# Side Chains at the Interface of a CheW-like Protein

The target is a CheW-like domain-containing protein from Bacillaceae, possibly just one domain of it.

Target sequence: MRKKGHKYLVFYTSEEQFAININDIVIIEKVDCEQGDRFDKRIRKVNSYPDCIEGVFAYKRRIIPIVEFEYFLSGRKMIRHEENKIIIIKGKEIDYGILVSDVHSIIELQPDTFVHLYKEHPILMTEKHGEIYIIPDLEDILSAKDMRDIFRNIKNDKSY

Its site combines hydrophobic strand residues (Met125, Ile132, Ile134), a loop running through Val115, Leu117, Tyr118 and His121, and a helical patch at Phe72, Leu73 and Ser74. Glu15, Glu16, Glu127 and Glu131 add negative charge.

The binder is a 64-residue minibinder with two helices.

Starting sequence: MSIEEELEEFRKKLEEFAEKVFEKQAAKGMSEEEIEKLKEYLERKAKRVMRMFERFLKRRREEQ

Computed backbone of the complex, before any changes:
């Protein structure tokens, strides 16, 4: 239960600014750039569904699925850059990560200013000092079903 | 409701949001140049948010 510190990490993928409450963040990791088609050598590719899963990342004896966030949003691959970040987010049952272009800063946002634009849609938006921030629904990025499917595939995958 | 109808409903709400942001900033006093920059900014952001919503709707349909 959180009472204070409406502090949000601001990050982006390409052009949009996003904000997530820092209390939902486990850690931020800098990617370990690698030649070839991987963003990070620590991310093991899996035969995954949905197709936005970059792979799985071993963190403190846990297997964490990594979502390529730009692909999740737009269906286009993110541009690889040495400043790319992996943000590990506290999931409802299991943590997961998002791969993003970079992080900007920590700002204070007031949740009572958040605007819900569509009845059943998870997008929240807010404005501060003329800048627009998107507050994603962290449960909508990977559903409980998606998580179960990913971990079933990992258990059945014998090609390490 | 069709995907086109959902997009149009969202567009209207997004336009209302952008108008409120514009009015709030304009009430602080702005030059003509600042007003034009704000309009361009809001239009650019609205286009991007619309693309995100469209992708959300497509993903929802594919999951069924």
């Amino acid at each position: 239960m959180r009472k204070k510190g409406h502090k949000y990490l601001v990050f982006y993928t390409s052009e949009e600014q996003f904000a997530i409450n820092i209390n939902d963040i486990v850690i931020i990791e800098k990617v370990d750039c690698e030649q070839g088609d991987r963003f990070d050598k620590r991310i093991r590719k899996v035969n995954s569904y949905p197709d936005c899963i970059e792979g799985v990342f071993a963190y403190k004896r846990r297997i964490i699925p990594i979502v390529e966030f730009e692909y999740f949003l737009s269906g286009r691959k993110m541009i690889r850059h040495e400043e790319n970040k992996i943000i590990i987010i506290k999931g409802k049952e299991i943590d997961y990560g998002i791969l993003v272009s970079d992080v900007h800063s920590i700002i204070e946002l007031q949740p009572d200013t958040f605007v819900h634009l569509y009845k059943e849609h998870p997008i929240l938006m807010t404005e501060k000092h003329g800048e627009i921030y998107i507050i994603p629904d962290l449960e909508d990025i990977l559903s409980a079903k998606d998580m179960r499917d990913i971990f079933r595939n990992i258990k059945n995958d014998k090609s390490y | 409701m069709s995907i086109e109808e959902e997009l149009e409903e969202f567009r209207k709400k997004l336009e209302e949001f952008a108008e409120k942001v514009f009015e709030k900033q304009a009430a602080k006093g702005m030059s003509e140049e600042e007003i034009e920059k704000l309009k361009e900014y809001l239009e650019r952001k609205a286009k991007r948010v619309m693309r995100m919503f469209e992708r959300f709707l497509k993903r929802r349909r594919e999951e069924q």

Nothing here is measured in a lab: structures and outcomes are all computed predictions. Each candidate makes substitutions in the best design so far and is compared with it.

## F10A + F56Y

Problem: Binder Phe10 rests against target Leu117 and Tyr118, and binder Phe56 against target His121, Pro122 and Asp140. What if one shrinks and the other gains a hydroxyl?

Solution: The modelled interface holds level, and the starting design stays. Both new residues keep the old partners. Binder Val49 and Phe53 now also reach target Leu117, perhaps offsetting the lost ring.

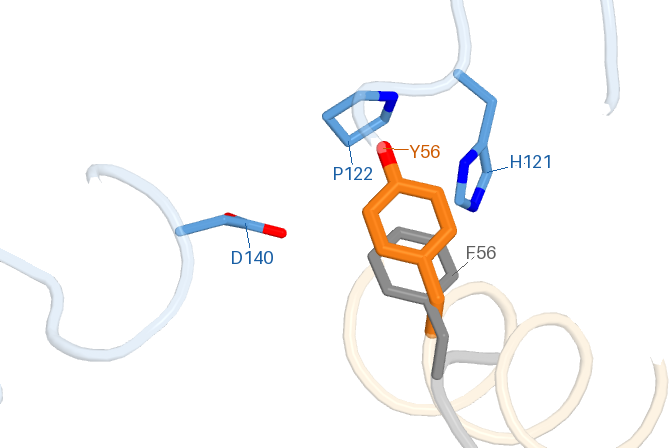
F56Y beside target His121, Pro122 and Asp140, with the old side chain gray, the new one orange and target residues blue. The close-ups each come from a single predicted structure, whose polar contacts are dashed; the text counts only contacts that most of the models share.

## V49D + F56Q

Problem: Binder Val49 touches target Met125, while binder Phe56 lies along the target's His121 loop. Can both positions turn polar?

Solution: The modelled interface deteriorates sharply, with no reliable placement for the binder. Burying a charge beside methionine is probably costly, as is losing the ring, but the effects cannot be separated.

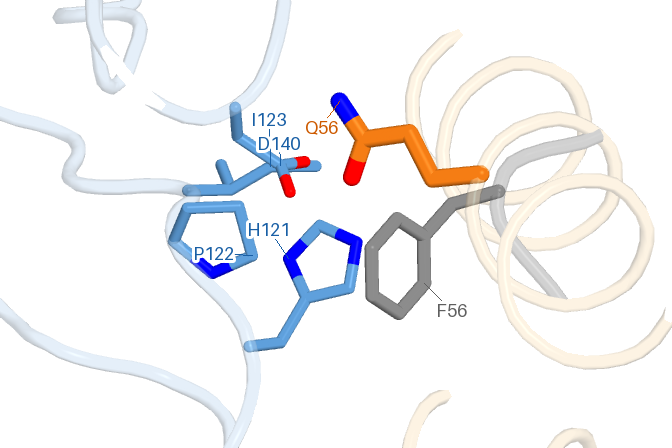
F56Q, laid onto the earlier design's pose, with target His121, Pro122 and Asp140.

## K24E + Y41K

Problem: Binder Lys24 forms a salt bridge with target Glu127. Binder Tyr41 leans on target Ile132 and hydrogen-bonds to its backbone. What follows when charges are rearranged here?

Solution: This pair makes the modelled interface deteriorate. Binder Glu24 faces target Glu127, like charge against like, while binder Lys41 leaves target Ile132 and pairs with Glu131. The new salt bridge apparently cannot repay the combined losses.

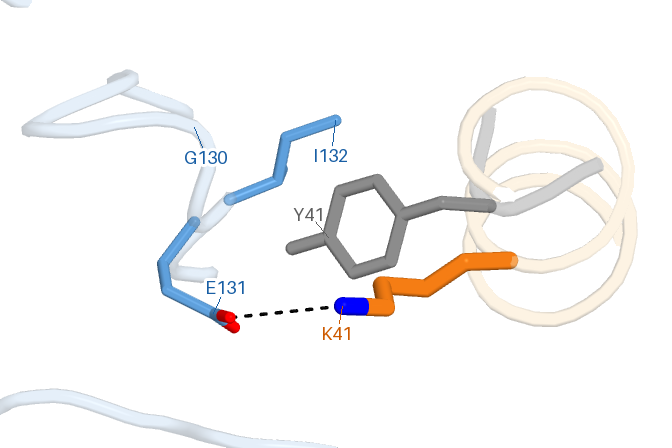
Y41K with target Gly130, Glu131 and Ile132.

## F17H

Problem: Binder Phe17 nestles among target Val115, Leu117, Met125, Thr126 and Ile132. Can another aromatic ring stand in?

Solution: The modelled interface deteriorates severely, and the binder's position becomes uncertain. Histidine is smaller and more polar, and probably suits this greasy surface poorly.

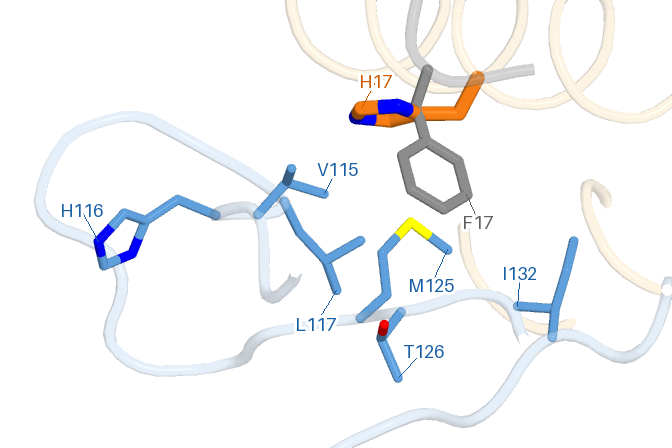
F17H with target Val115, Leu117, Met125 and Ile132.

## F10M + K24M

Problem: Binder Phe10 contacts target Leu117 and Tyr118, and binder Lys24 pairs with target Glu127. How does methionine serve at both?

Solution: No dependable pose emerges, and the modelled interface deteriorates. Since position 10 has accepted alanine in another pair, the lost salt bridge is the likelier cause, though it is not isolated.

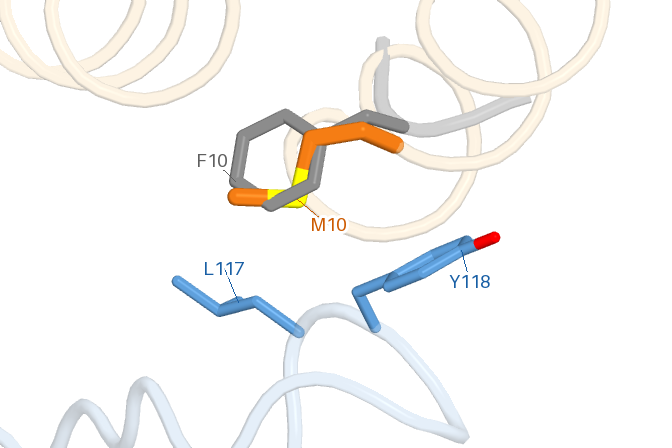
F10M with target Leu117 and Tyr118.

## Y41A + F56R

Problem: Binder Tyr41 meets target Ile132, and binder Phe56 meets target His121, Pro122 and Asp140. What happens with a methyl group replacing one ring and a positive charge the other?

Solution: The modelled interface deteriorates, leaving the docking in doubt. Arginine could in principle pair with target Asp140, but losing both aromatic surfaces may outweigh that.

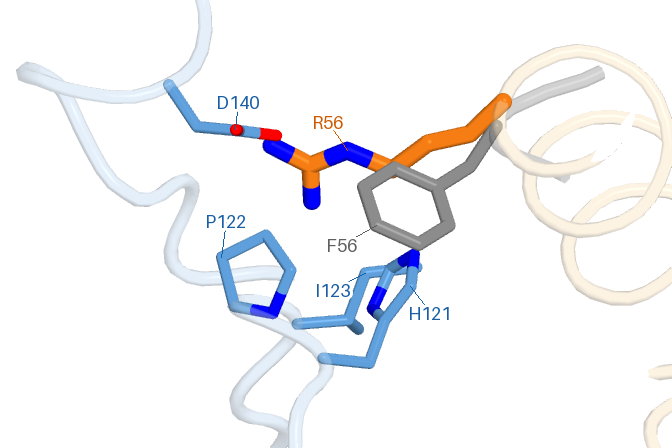
F56R, laid onto the earlier design's pose, with target His121, Pro122 and Asp140.

## L42M

Problem: Binder Leu42 only grazes target Ile132. Does exchanging it for another hydrophobic residue matter?

Solution: It does: the modelled interface deteriorates and the pose is unsettled. So faint a contact does not explain this. Leucine may help hold the binder's helices together.

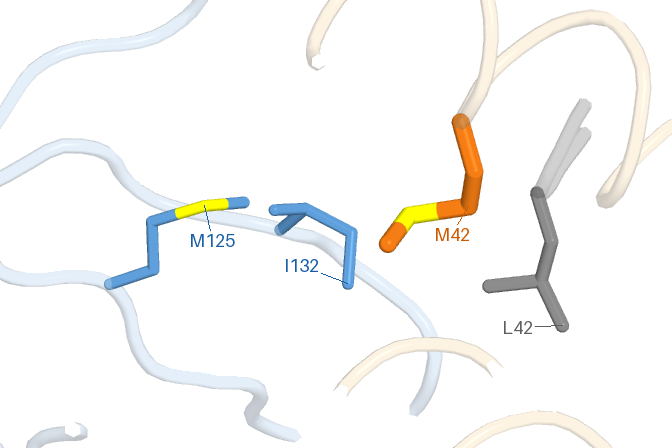
L42M with target Met125 and Ile132.

## R55H

Problem: Binder Arg55 lies against target Leu73 and Ser74. What does a compact ring do there?

Solution: The modelled interface improves, and this becomes the best design so far. Binder His55 keeps those contacts and adds a hydrogen bond to the backbone of target Phe72, a plausible source of the gain. Binder Lys45 also picks up a salt bridge with target Glu16.

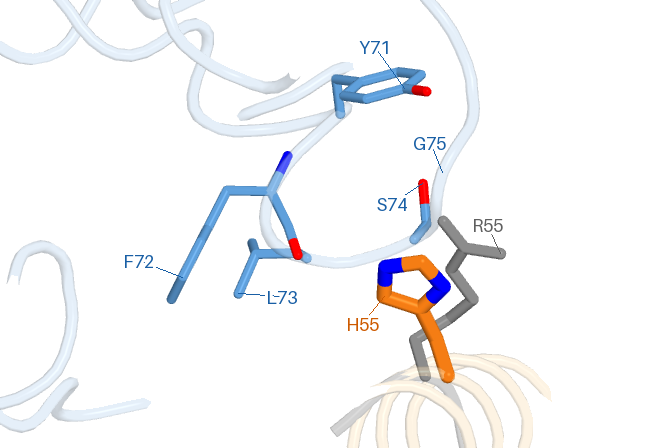
R55H with target Phe72, Leu73 and Ser74.

## F17M + L42K

Problem: Binder Phe17 covers the patch around target Met125, and binder Leu42 brushes target Ile132. Will flexible chains, one nonpolar and one charged, serve instead?

Solution: The modelled interface deteriorates greatly, without a trustworthy pose. Both positions have proved sensitive alone, so either substitution could be responsible.

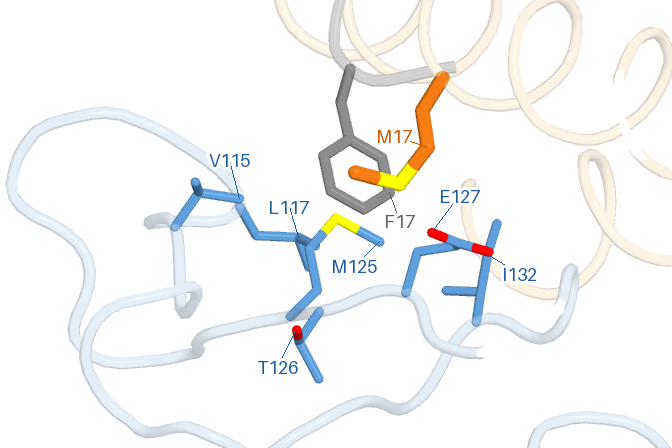
F17M with target Val115, Leu117, Met125 and Ile132.

## M52L

Problem: Binder Met52 touches target Leu73 and Ile134. How does a shorter, branched chain compare?

Solution: The modelled interface is essentially unchanged, so methionine stays. Binder Leu52 keeps target Leu73 but not Ile134, suggesting that the latter contact is dispensable.

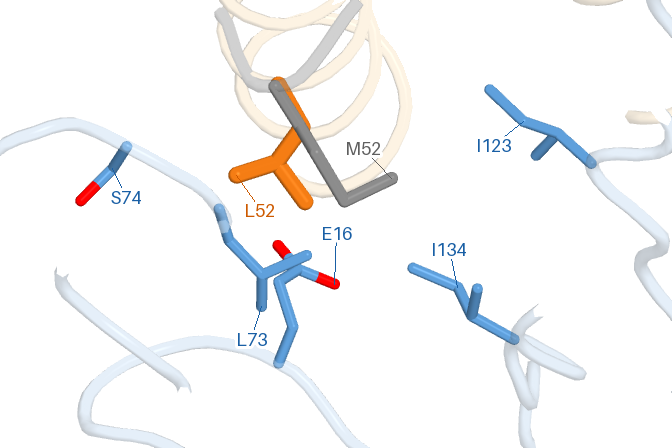
M52L with target Leu73 and Ile134.

## F10I

Problem: Binder Phe10 sits against target Leu117 and Tyr118. What does isoleucine alone do?

Solution: Little changes in the modelled interface, and phenylalanine stays. Binder Ile10 touches only target Tyr118, but binder Phe53 reaches target Leu117 and binder Leu57 reaches target Tyr118. Neighbours seem able to compensate here.

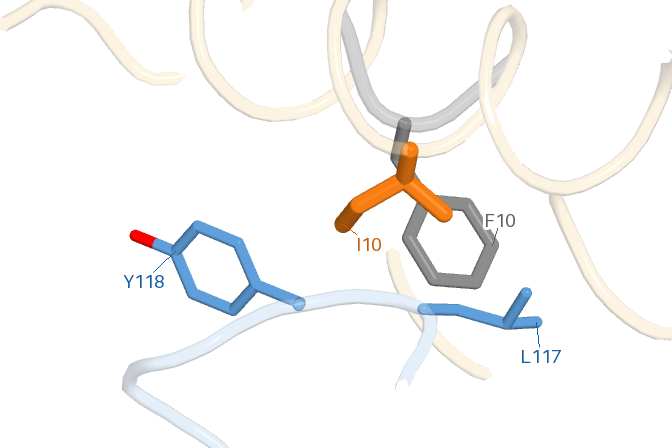
F10I with target Leu117 and Tyr118.

## Q25S + V49N

Problem: Binder Gln25 hydrogen-bonds to target Glu127 and touches Gly130, while binder Val49 contacts target Met125. Do small, neutral polar residues fit?

Solution: The modelled interface stays about level, and neither substitution is kept. Binder Ser25 loses the hydrogen bond, which appears expendable. Binder Asn49 still meets target Met125, so the earlier setback with V49D + F56Q may reflect the charge or the lost ring more than polarity at 49.

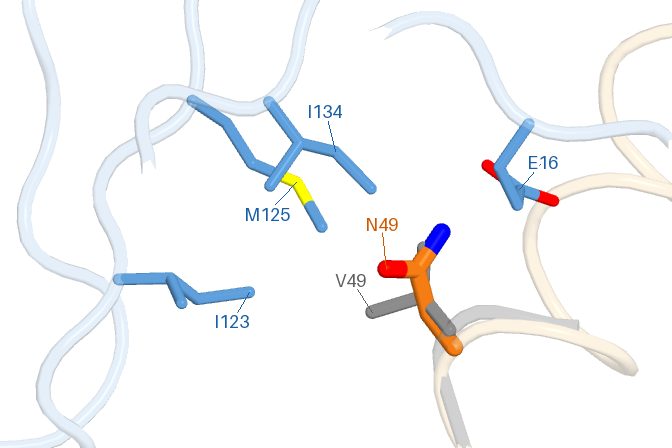
V49N with target Glu16, Met125 and Ile134.

## K39A + R44K

Problem: Neither binder Lys39 nor Arg44 has a lasting contact with the target. Does changing them register?

Solution: Hardly: the modelled interface is much the same, and the pair is set aside. The new residues also stay clear of the target. Binder Tyr41 loses a hydrogen bond to target Glu131, at no evident cost.

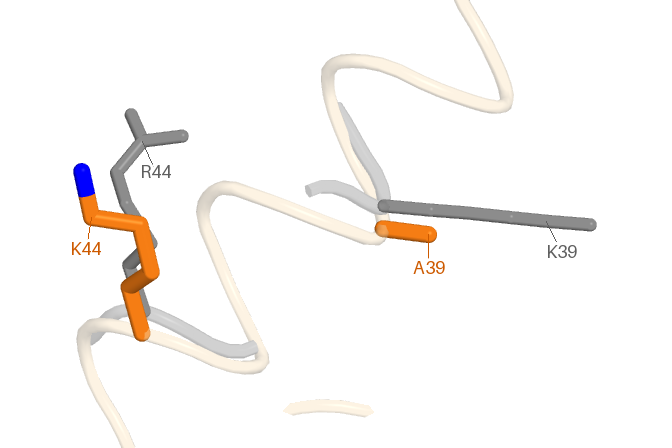
K39A + R44K, with no target residue close enough to draw.

## R48N + R60K

Problem: Binder Arg48 lies against target Glu15 and Glu16, hydrogen-bonding to the former's backbone. Binder Arg60 forms a salt bridge with target Glu120. What comes of replacing both arginines?

Solution: The modelled interface improves, and both substitutions join the best design so far. Binder Asn48 stays against both glutamates and hydrogen-bonds to target Glu16, while binder Lys60 makes no stable contact. A short amide may fit this edge better, but neither change is tested alone.

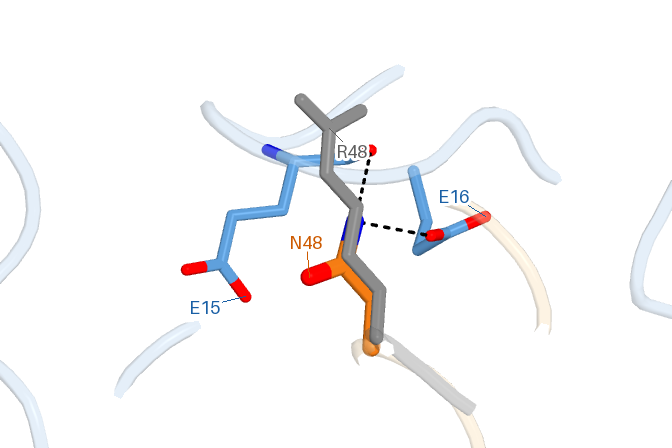
R48N with target Glu15 and Glu16.

## F17V

Problem: Binder Phe17 now contacts target Val115, Met125, Thr126 and Ile132. Is a small hydrophobic residue enough?

Solution: The modelled interface deteriorates steeply. Binder Val17 reaches only target Met125, which binder Val49 no longer touches. Size evidently matters here as well as hydrophobicity.

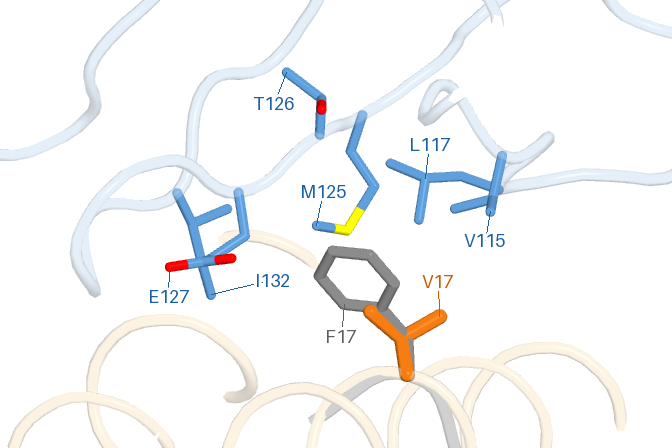
F17V with target Val115, Met125, Thr126 and Ile132.

## Q25R + H55F

Problem: Binder Gln25 hydrogen-bonds to target Glu127, and binder His55 to the backbone of target Phe72. How do arginine and phenylalanine fare?

Solution: With both hydrogen bonds gone, the modelled interface deteriorates. Binder Arg25 touches target Gly130 but forms no salt bridge, and binder Phe55 spreads over target Leu73, Ser74 and Gly75. Since the bond at 25 has seemed expendable, the loss at 55 is the stronger suspect, although arginine may contribute.

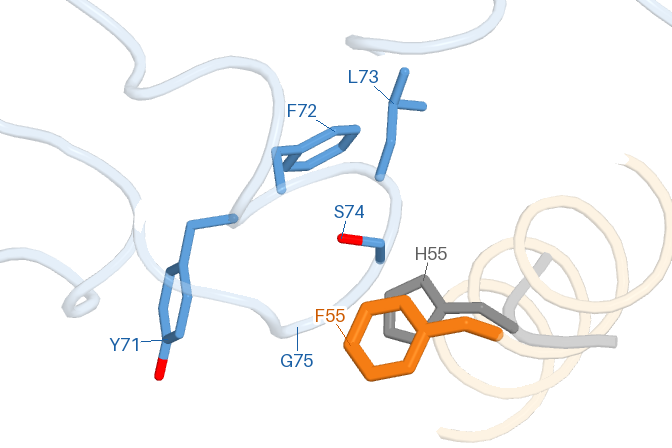
H55F with target Phe72, Leu73, Ser74 and Gly75.

## F17D

Problem: Binder Phe17 spans the target surface from Val115 to Ile132. What does a short acid do there?

Solution: The modelled interface deteriorates drastically. Binder Asp17 holds no persistent contact, and binder Leu14, Val21 and Lys24 lose contacts with target Met125 or Glu127. A charge unsuited to the nonpolar patch probably dislodges this stretch of helix.

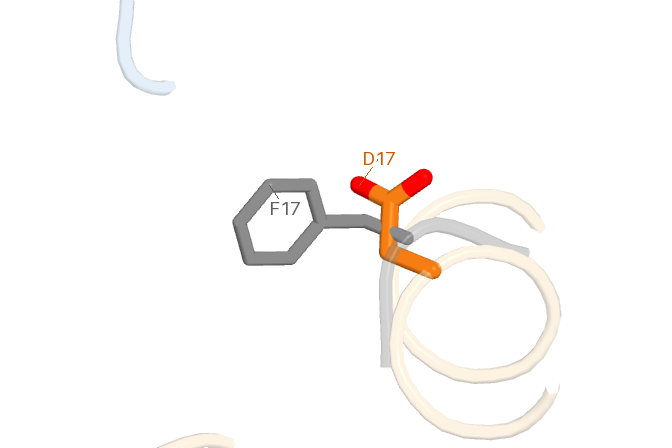
F17D, with the old binder laid onto the new pose and no target residue close enough to draw.

## A18L + F56W

Problem: Binder Ala18 has no regular target partner, and binder Phe56 lies against target Glu120, His121 and Pro122. What does enlarging both do?

Solution: The modelled interface improves, and both are kept. Binder Trp56 retains the same partners, binder Leu18 skims target Ile132, and binder Glu9 gains contact with target Tyr118. The broader ring may cover the loop better, or leucine may brace the helices; this pair cannot tell us which.

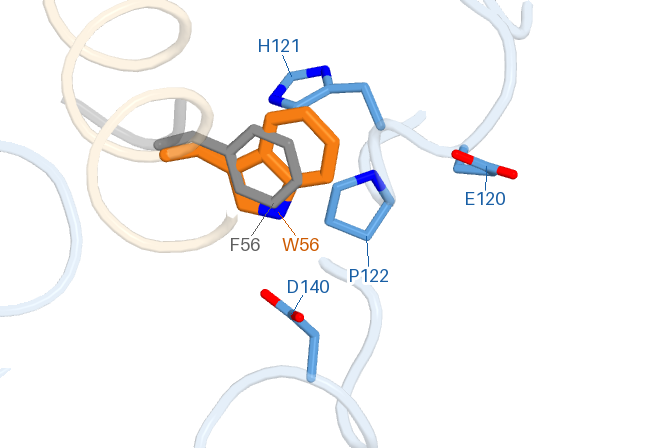
F56W with target Glu120, His121, Pro122 and Asp140.

## A18L + R48N + R55H + F56W + R60K

The best design overall carries these substitutions. Its modelled interface improves greatly on the starting one and is predicted with confidence.

Final sequence: MSIEEELEEFRKKLEEFLEKVFEKQAAKGMSEEEIEKLKEYLERKAKNVMRMFEHWLKRKREEQ

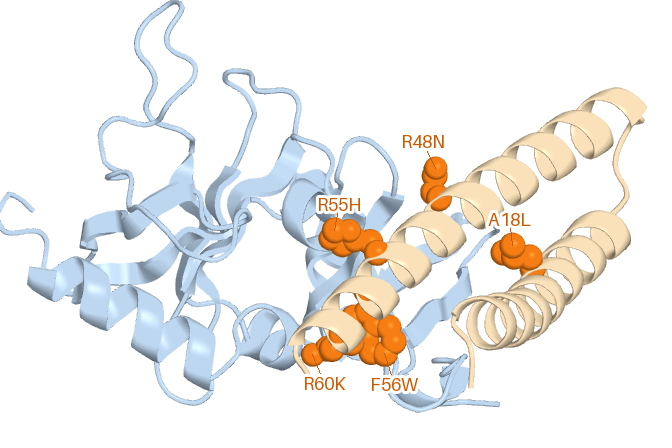
The final complex, target pale blue and binder pale orange, with side chains that differ from the start as orange spheres.

## What this target wants

The predictions favor, above all, a large nonpolar ring at binder position 17, over target Val115, Leu117 and Met125. Every smaller or more polar replacement brings a large predicted loss. They also favor leucine at 42 and, on the evidence of paired substitutions, an aromatic residue at 56 against target His121 and Pro122.

Around that core, they favor histidine at binder position 55, bonding to the backbone of target Phe72. Less certainly, they favor binder Lys24 opposite target Glu127, binder Tyr41 against target Ile132, and binder Asn48 beside target Glu16. Binder positions 10 and 52 accept some other nonpolar residues, and 39 and 44 appear permissive.

The predictions argue against acids facing the hydrophobic patch or target Glu127, against trading interface rings for polar chains, and against assuming that a residue with little target contact is free to change.